# Side-chain replacements in a nanobody against a tetratricopeptide repeat protein

The target, a tetratricopeptide repeat protein from Bacteroidota: MSSRLEKLQAFLQENPTDAFLIFALAKEFEKTGDQSRAAAQYEKLVREIPDYVGTYYHFGKLLESMGQAEQAIQMYQAGMEIAKTQGDQHAFSELAGAKLGLTDD

The starting binder, a 119-residue nanobody (VHH): QLQLVETGGGLVKPGGSLRLSCVVSGFTSRNYFYAWVRQAPGKELEWVSSITSGSGNTYYEDSVKGRFTISTDNAKNTLYLQMSSLKPEDTAVYYCARLDYMDYDYYYWGQGTQVTVSS

In silico complex, binder last:
Amino acid sequence: MSSRLEKLQAFLQENPTDAFLIFALAKEFEKTGDQSRAAAQYEKLVREIPDYVGTYYHFGKLLESMGQAEQAIQMYQAGMEIAKTQGDQHAFSELAGAKLGLTDD
Amino acid sequence: QLQLVETGGGLVKPGGSLRLSCVVSGFTSRNYFYAWVRQAPGKELEWVSSITSGSGNTYYEDSVKGRFTISTDNAKNTLYLQMSSLKPEDTAVYYCARLDYMDYDYYYWGQGTQVTVSS
């Protein structure tokens, strides 16, 4: 059991809507192989904090690993639109590359 | 290219104070996570404190809570760690790190700054 997971959960009790903490919790669930709980956290971010750009790349990658390529493409596309609005060219480029890898095949 | 440079370390007596600074350059994203991490001689890296973008919420390891304060000055792209009531156990090389949301498993680290707490 990761001590980082326990600390993140405690911090989230103090600040349950902190986007970075929700995102970090999703990443920790991925590390422990709990794809279901990881996806639930990413879904919370998309629903409640849709402008948190980090969600889309990492949720897209999780969806790919779960065999859900069409949903992954939709996440990458949504993230590209958010990154463009925020002027985040690095995020846009990474999302575009991930999307292309699925569509160019 | 993201670059981090730590300053402000030094030798201090127990009970003393120091303020560490970390100047970040080459990056303009509004979505960030800053951390201070330290490594005592012969020990593993230990997370010390974090501050999140947007909310500005701060988080601390239990052993430094109440003694250390993390903050940022976004106009100067600078991260701070105000350390007070320093103990010999705080002796370590302190690193600042920035997690970009795209590179979550990768921290860019500065070269570190030495803090030595000794009577």
């Amino acid at each position: 059991m990761s001590s980082r997971l326990e600390k993140l959960q405690a911090f989230l009790q103090e600040n349950p809507t902190d986007a970075f903490l929700i995102f970090a919790l999703a990443k920790e669930f991925e590390k422990t192989g709990d794809q279901s709980r990881a996806a639930a956290q990413y879904e919370k971010l998309v629903r409640e904090i849709p402008d948190y750009v980090g969600t889309y790349y990492h949720f897209g990658k999780l969806l790919e690993s779960m065999g859900q390529a069409e949903q992954a493409i939709q996440m990458y596309q949504a993230g590209m639109e958010i990154a463009k609005t925020q002027g985040d060219q690095h995020a846009f480029s990474e999302l575009a590359g991930a999307k292309l890898g699925l569509t160019d095949d | 290219q993201l670059q981090l440079v730590e300053t402000g370390g030094g030798l201090v007596k127990p009970g003393g104070s120091l303020r560490l600074s970390c100047v970040v350059s080459g990056f303009t994203s509004r979505n960030y996570f800053y951390a201070w991490v330290r490594q005592a001689p012969g020990k593993e890296l230990e997370w010390v404190s974090s501050i999140t973008s947007g909310s500005g919420n701060t988080y601390y390891e239990d052993s430094v809570k109440g003694r250390f304060t993390i903050s940022t000055d976004n106009a100067k792209n600078t991260l701070y760690l105000q350390m007070s009531s320093l103990k010999p156990e705080d002796t370590a090389v302190y690193y600042c790190a920035r997690l970009d949301y795209m590179d979550y498993d990768y921290y860019y680290w500065g070269q570190g700054t030495q803090v030595t707490v000794s009577s």

The site lay on target helices and their connecting loops, where hydrophobic residues such as F11, F20, L21 and F23 mixed with polar and charged ones. Residues are numbered sequentially along each chain, not by an antibody scheme.

All structures and binding effects were computed, and none was measured. Each design made one replacement in the parent sequence, meaning the best design up to that point.

## D100S

Binder D100 lay in CDR3. Its contacts were unknown, because the starting nanobody could not be placed reliably on the target. There was reason to expect that D100S weakened binding. The variant's placement was also uncertain, leaving no structural explanation.

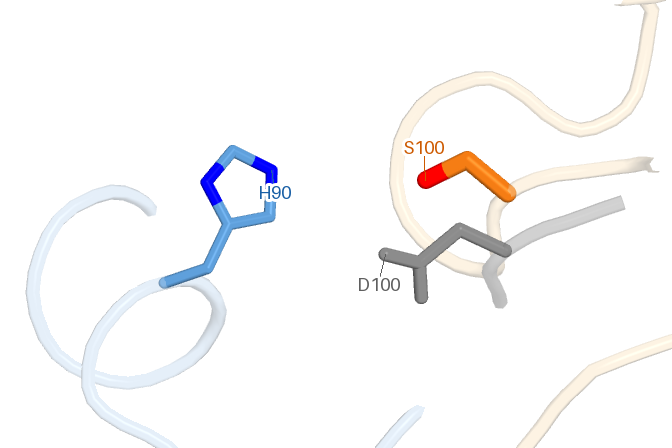
D100S near target H90, with the old side chain in gray, the new one in orange and target residues in blue. In every panel, a dashed line is a polar contact in that particular model; the description keeps to bonds found in a majority of the models.

## D105W

Binder D105, also in CDR3 and without assignable contacts, became a bulky tryptophan. Versus the parent sequence, D105W was predicted to bind worse. No dependable pose emerged to distinguish the effect of lost charge from that of added bulk.

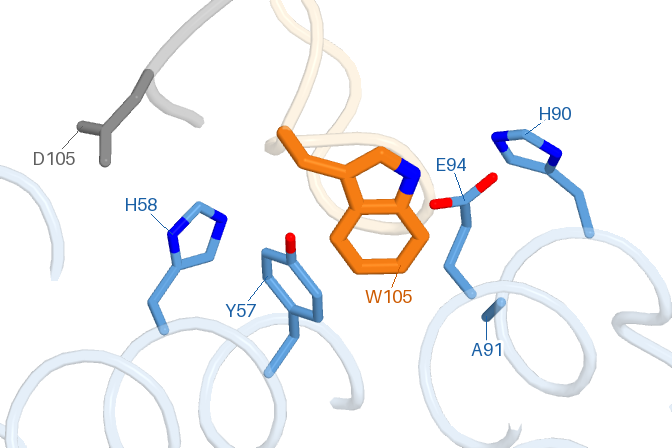
D105W near target Y57, H58, H90, A91 and E94, with the old binder laid onto the new pose.

## L99Y

Tyrosine replaced binder L99, another CDR3 residue whose partners were unknown. With L99Y, computed binding came out weaker than for the parent sequence. The complex remained unresolved, as did the cause.

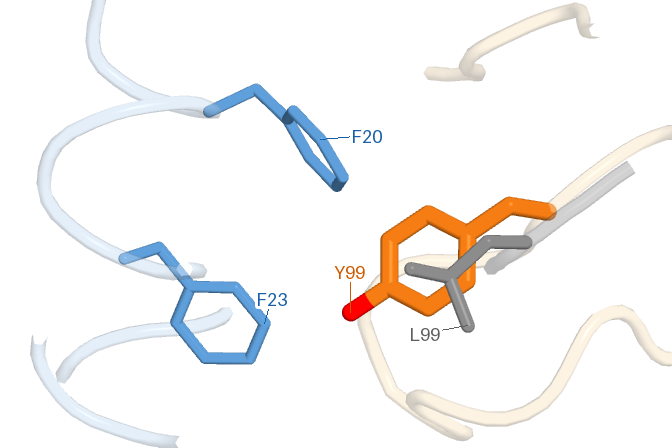
L99Y near target F20 and F23.

## G54H

Binder G54 in CDR2 had no side chain and no established contacts. Under G54H, interaction with the target was predicted to be favoured, and this design became the parent sequence.

The nanobody now adopted a credible pose, in which H54 hydrogen-bonded to target D51 and rested against target Y52. A ring with polar nitrogens can serve both an acidic and an aromatic neighbour, which probably helped to anchor CDR2.

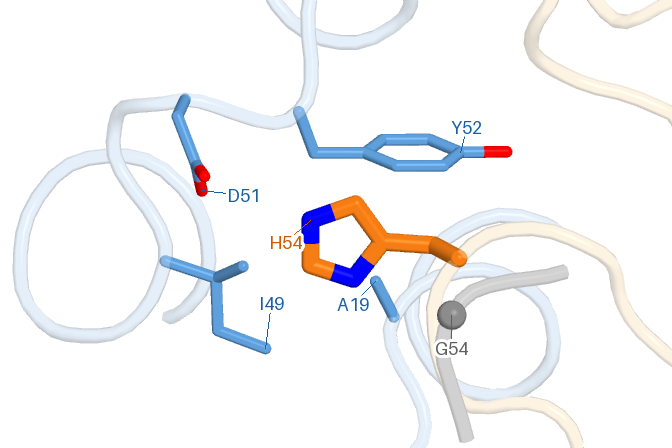
G54H near target A19, I49, D51 and Y52.

## Y107D

Binder Y107 in CDR3 only grazed target R4. Replacing it with aspartate was expected to weaken binding, and the parent sequence stood. Although aspartate can pair with arginine, the variant had no reliable pose, so contacts could not explain the result.

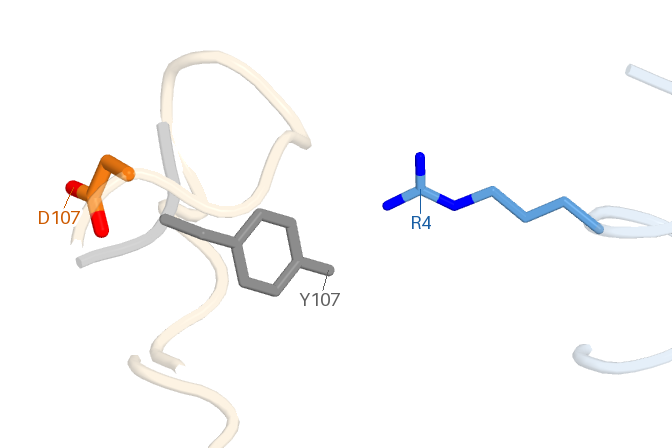
Y107D near target R4, with the variant laid onto the earlier design's pose.

## D105Q

In the current parent sequence, binder D105 formed a salt bridge with target K31. Versus that parent, D105Q was predicted to bind far worse, and the pose became uncertain. Neutral glutamine cannot preserve an ion pair. Together with D105W, this suggested that the negative charge mattered.

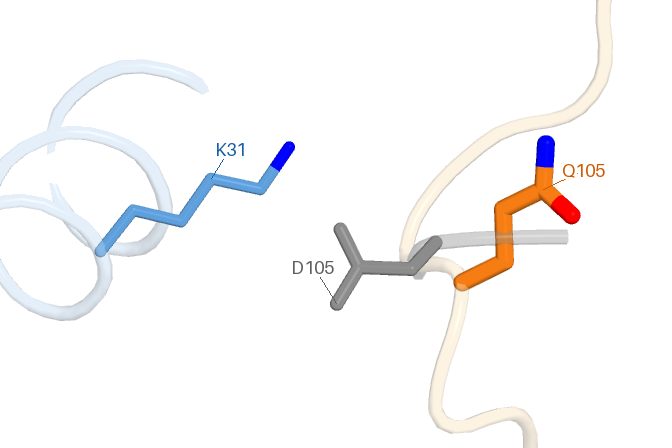
D105Q near target K31.

## H54R

Binder H54 hydrogen-bonded to target D51 and lay against target Y52. With H54R, modelled binding came out weaker, so histidine stayed.

Arginine made a salt bridge to D51 and still touched Y52. The compact histidine ring may have fitted better than a long, flexible chain that is costly to immobilise and desolvate. A new salt bridge did not guarantee a better design.

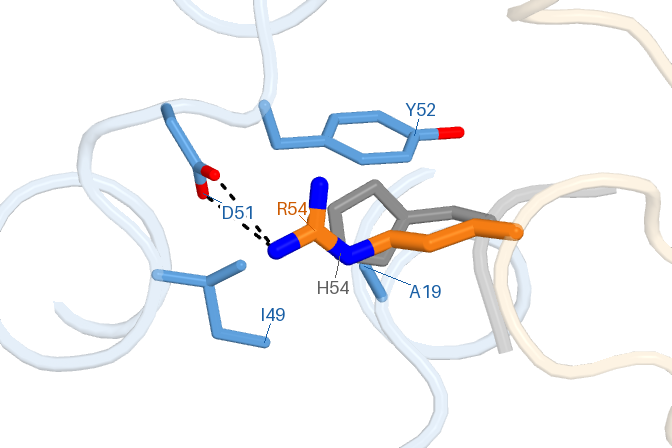
H54R near target A19, I49, D51 and Y52.

## Y104V

Binder Y104 in CDR3 nestled against target F23, A24, K27 and K31 and hydrogen-bonded to E28. Under Y104V, interaction was predicted to be strongly disfavoured. The nanobody could no longer be placed with confidence, plausibly because valine lacked both the ring's reach and its hydroxyl.

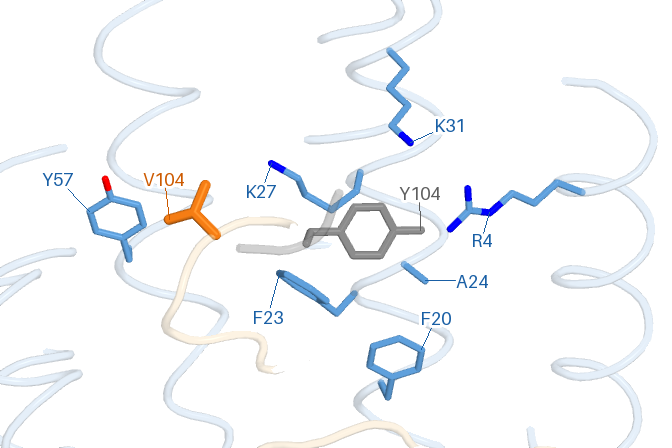
Y104V near target F20, F23, A24, K27 and K31, with the variant laid onto the earlier design's pose.

## Y101E

Binder Y101 in CDR3 contacted target V53, G54 and A91, with a hydrogen bond to D88 and a backbone hydrogen bond to H58. There was reason to expect that Y101E strengthened binding, and it joined G54H in the parent sequence.

Glutamate kept the backbone bond, leaned on target F23 and hydrogen-bonded to target Y52. Elsewhere, binder R30 gained a salt bridge to target D88 and a hydrogen bond to the target Q86 backbone, while binder Y59 met target E14. The benefit may have come partly from freeing D88 to pair with R30.

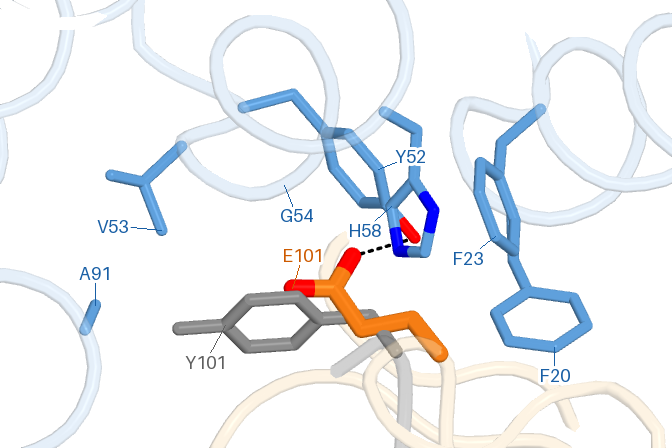
Y101E near target F23, Y52, V53, G54, H58 and A91.

## Y32M

Binder Y32 in CDR1 made only marginal contact with target F20. Versus the parent sequence, Y32M was predicted to bind worse.

Methionine found no lasting partner. Binder R30 lost its polar bonds to target Q86 and D88, and binder Y59 left target E14. New contacts from binder S29, R30 and M102 apparently did not compensate. The tyrosine may have served mainly to shape CDR1.

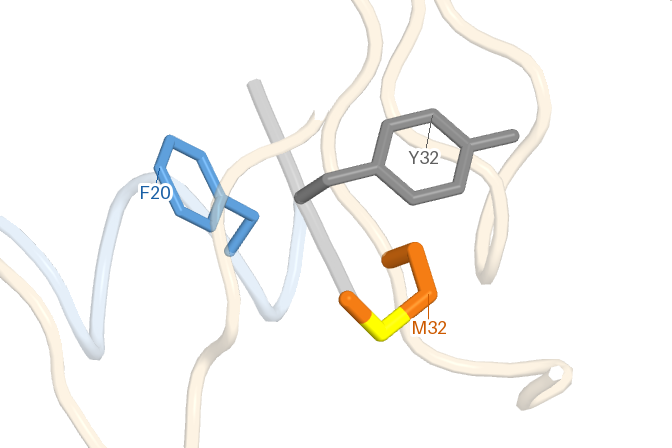
Y32M near target F20.

## Y107D with E101 present

Binder Y107 now lay against target R4 and was again replaced by aspartate. With Y107D, computed binding came out stronger, and the replacement was carried forward.

D107 formed a salt bridge with R4, which also gained contact with binder L99. Hydrogen bonds from binder R30 to target Q86 and from binder H54 to target D51 disappeared. Only Y101E separated this background from the earlier one, so the value of D107 depended on position 101, perhaps through the seating of CDR3.

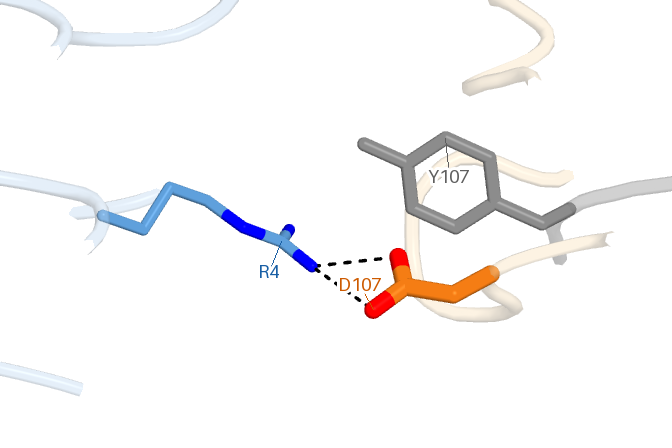
Y107D near target R4.

## E101I

Binder E101 now touched target F23 and H58 and hydrogen-bonded to the latter. Under E101I, interaction was predicted to be heavily disfavoured.

Isoleucine contacted target F20, F23 and Y52 and made a backbone hydrogen bond to H58, but the pose shifted. Binder M102 and Y104 gained contacts, whereas binder R30, N31 and F33 lost target D88, Y52 and F11, respectively. Local hydrophobic packing seemingly came at the expense of CDR1.

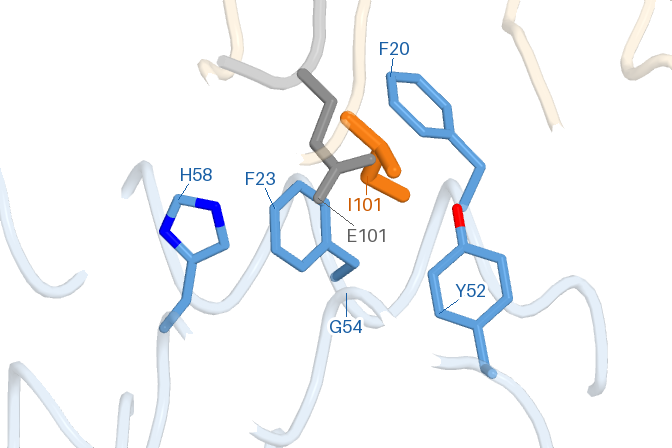
E101I near target F20, F23, Y52, G54 and H58.

## F33W

Binder F33 in CDR1 sat on the hydrophobic patch of target F11, F20 and L21. Enlarging it to tryptophan was expected to make binding much weaker.

W33 touched the same residues, but contacts elsewhere rearranged. Some hydrogen bonds returned, while binder L99 lost target R4 and binder E101 lost packing and a hydrogen bond with target H58. The larger ring probably disturbed the fit of CDR3.

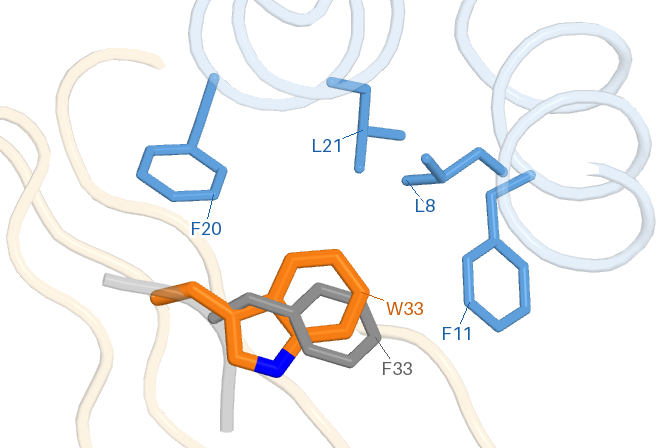
F33W near target L8, F11, F20 and L21.

## Y32L

Binder Y32, still just brushing target F20, became leucine. Versus the parent sequence, Y32L was predicted to bind far worse.

Leucine made no persistent target contact. Although binder E101 gained packing, binder R30 lost its bridge to target D88, and binder F33 lost target F11 and L21. As with methionine, this suggested that tyrosine held its neighbours in position.

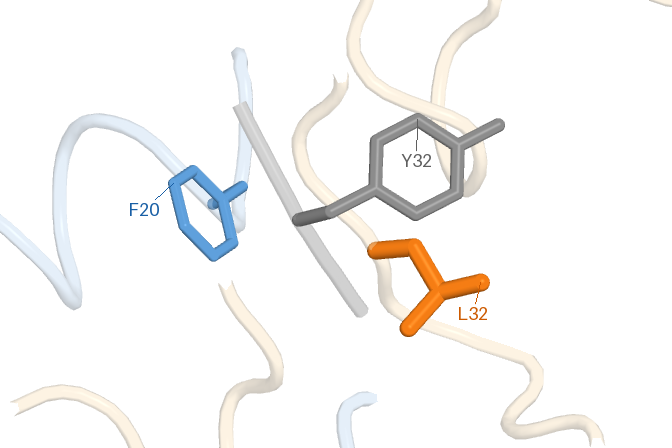
Y32L near target F20.

## T52R

Binder T52 in CDR2 hydrogen-bonded to target D18 and fitted against D18, F20 and L21. With T52R, modelled binding came out far weaker. No trustworthy pose remained. Arginine was probably too large for this close-fitting position, despite the nearby acid.

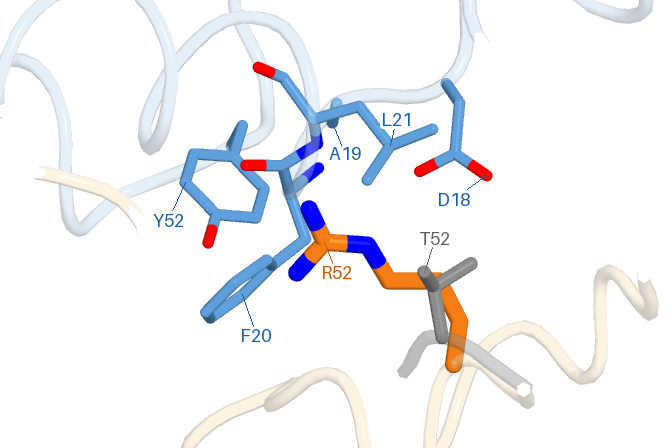
T52R near target D18, A19, F20, L21 and Y52, with the variant laid onto the earlier design's pose.

## N57D

Binder N57 in CDR2 touched target N15 and D18 and hydrogen-bonded to D18. Under N57D, interaction was predicted to be sharply disfavoured, and the placement became unreliable. Aspartate is similar in size, so the likely cause was exchanging a hydrogen-bond donor for a charge that repelled D18.

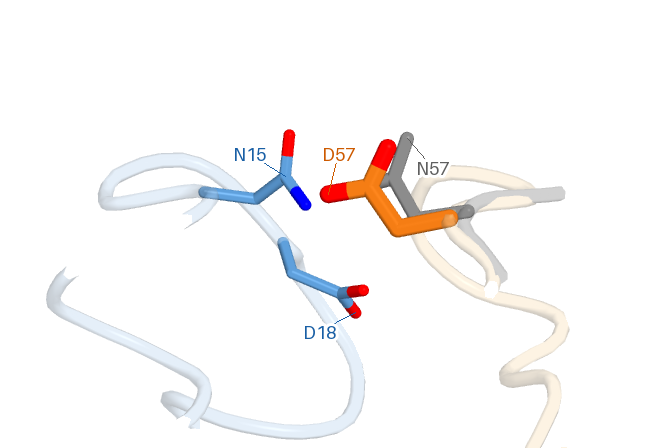
N57D near target N15 and D18, with the variant laid onto the earlier design's pose.

## Y104E

Binder Y104 now lay across target F20, A24, K27 and E28, still hydrogen-bonded to E28. There was reason to expect that Y104E greatly weakened binding.

Glutamate engaged only target K27, through packing and a salt bridge. Other salt bridges appeared elsewhere, but binder R30, Y59 and L99 lost contacts. Like valine, glutamate apparently could not replace the broad aromatic surface and its hydroxyl.

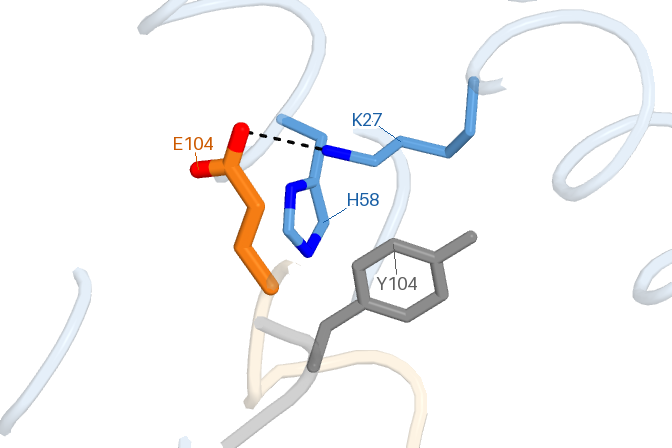
Y104E near target K27 and H58, with the old binder laid onto the new pose.

## The final design: G54H, Y101E and Y107D

The best design overall: QLQLVETGGGLVKPGGSLRLSCVVSGFTSRNYFYAWVRQAPGKELEWVSSITSHSGNTYYEDSVKGRFTISTDNAKNTLYLQMSSLKPEDTAVYYCARLDEMDYDYDYWGQGTQVTVSS

It ranked far above the start in predicted binding, and its interface was modelled with moderate confidence.

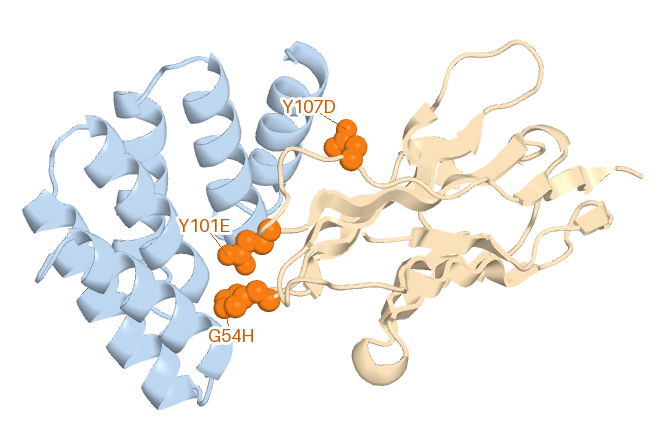
The final complex, with the target in pale blue, the binder in pale orange and side chains differing from the start as orange spheres.

## What this target wants from a binder

In CDR1, the predictions favoured phenylalanine at 33 over the larger tryptophan for the target's F11, F20 and L21 patch. They also favoured tyrosine over aliphatic residues at 32, probably as loop support. Binder R30 paired with target D88.

In CDR2, they favoured compact, neutral hydrogen-bond donors around target D18, notably T52 and N57, and histidine at 54 beside target Y52. Binder S55, Y59 and framework W47 also made contacts but were never varied.

In CDR3, they favoured tyrosine at 104 against target A24, K27 and E28, glutamate at 101 near target H58 and, with that glutamate present, aspartate at 107 opposite target R4. Binder L99, D100 and D105 were preferred over the replacements tried.

The predictions argued against extra bulk at binder positions 33 and 52, negative charge at 57, isoleucine at 101, and giving up the ring at 54 or 104 for a salt bridge.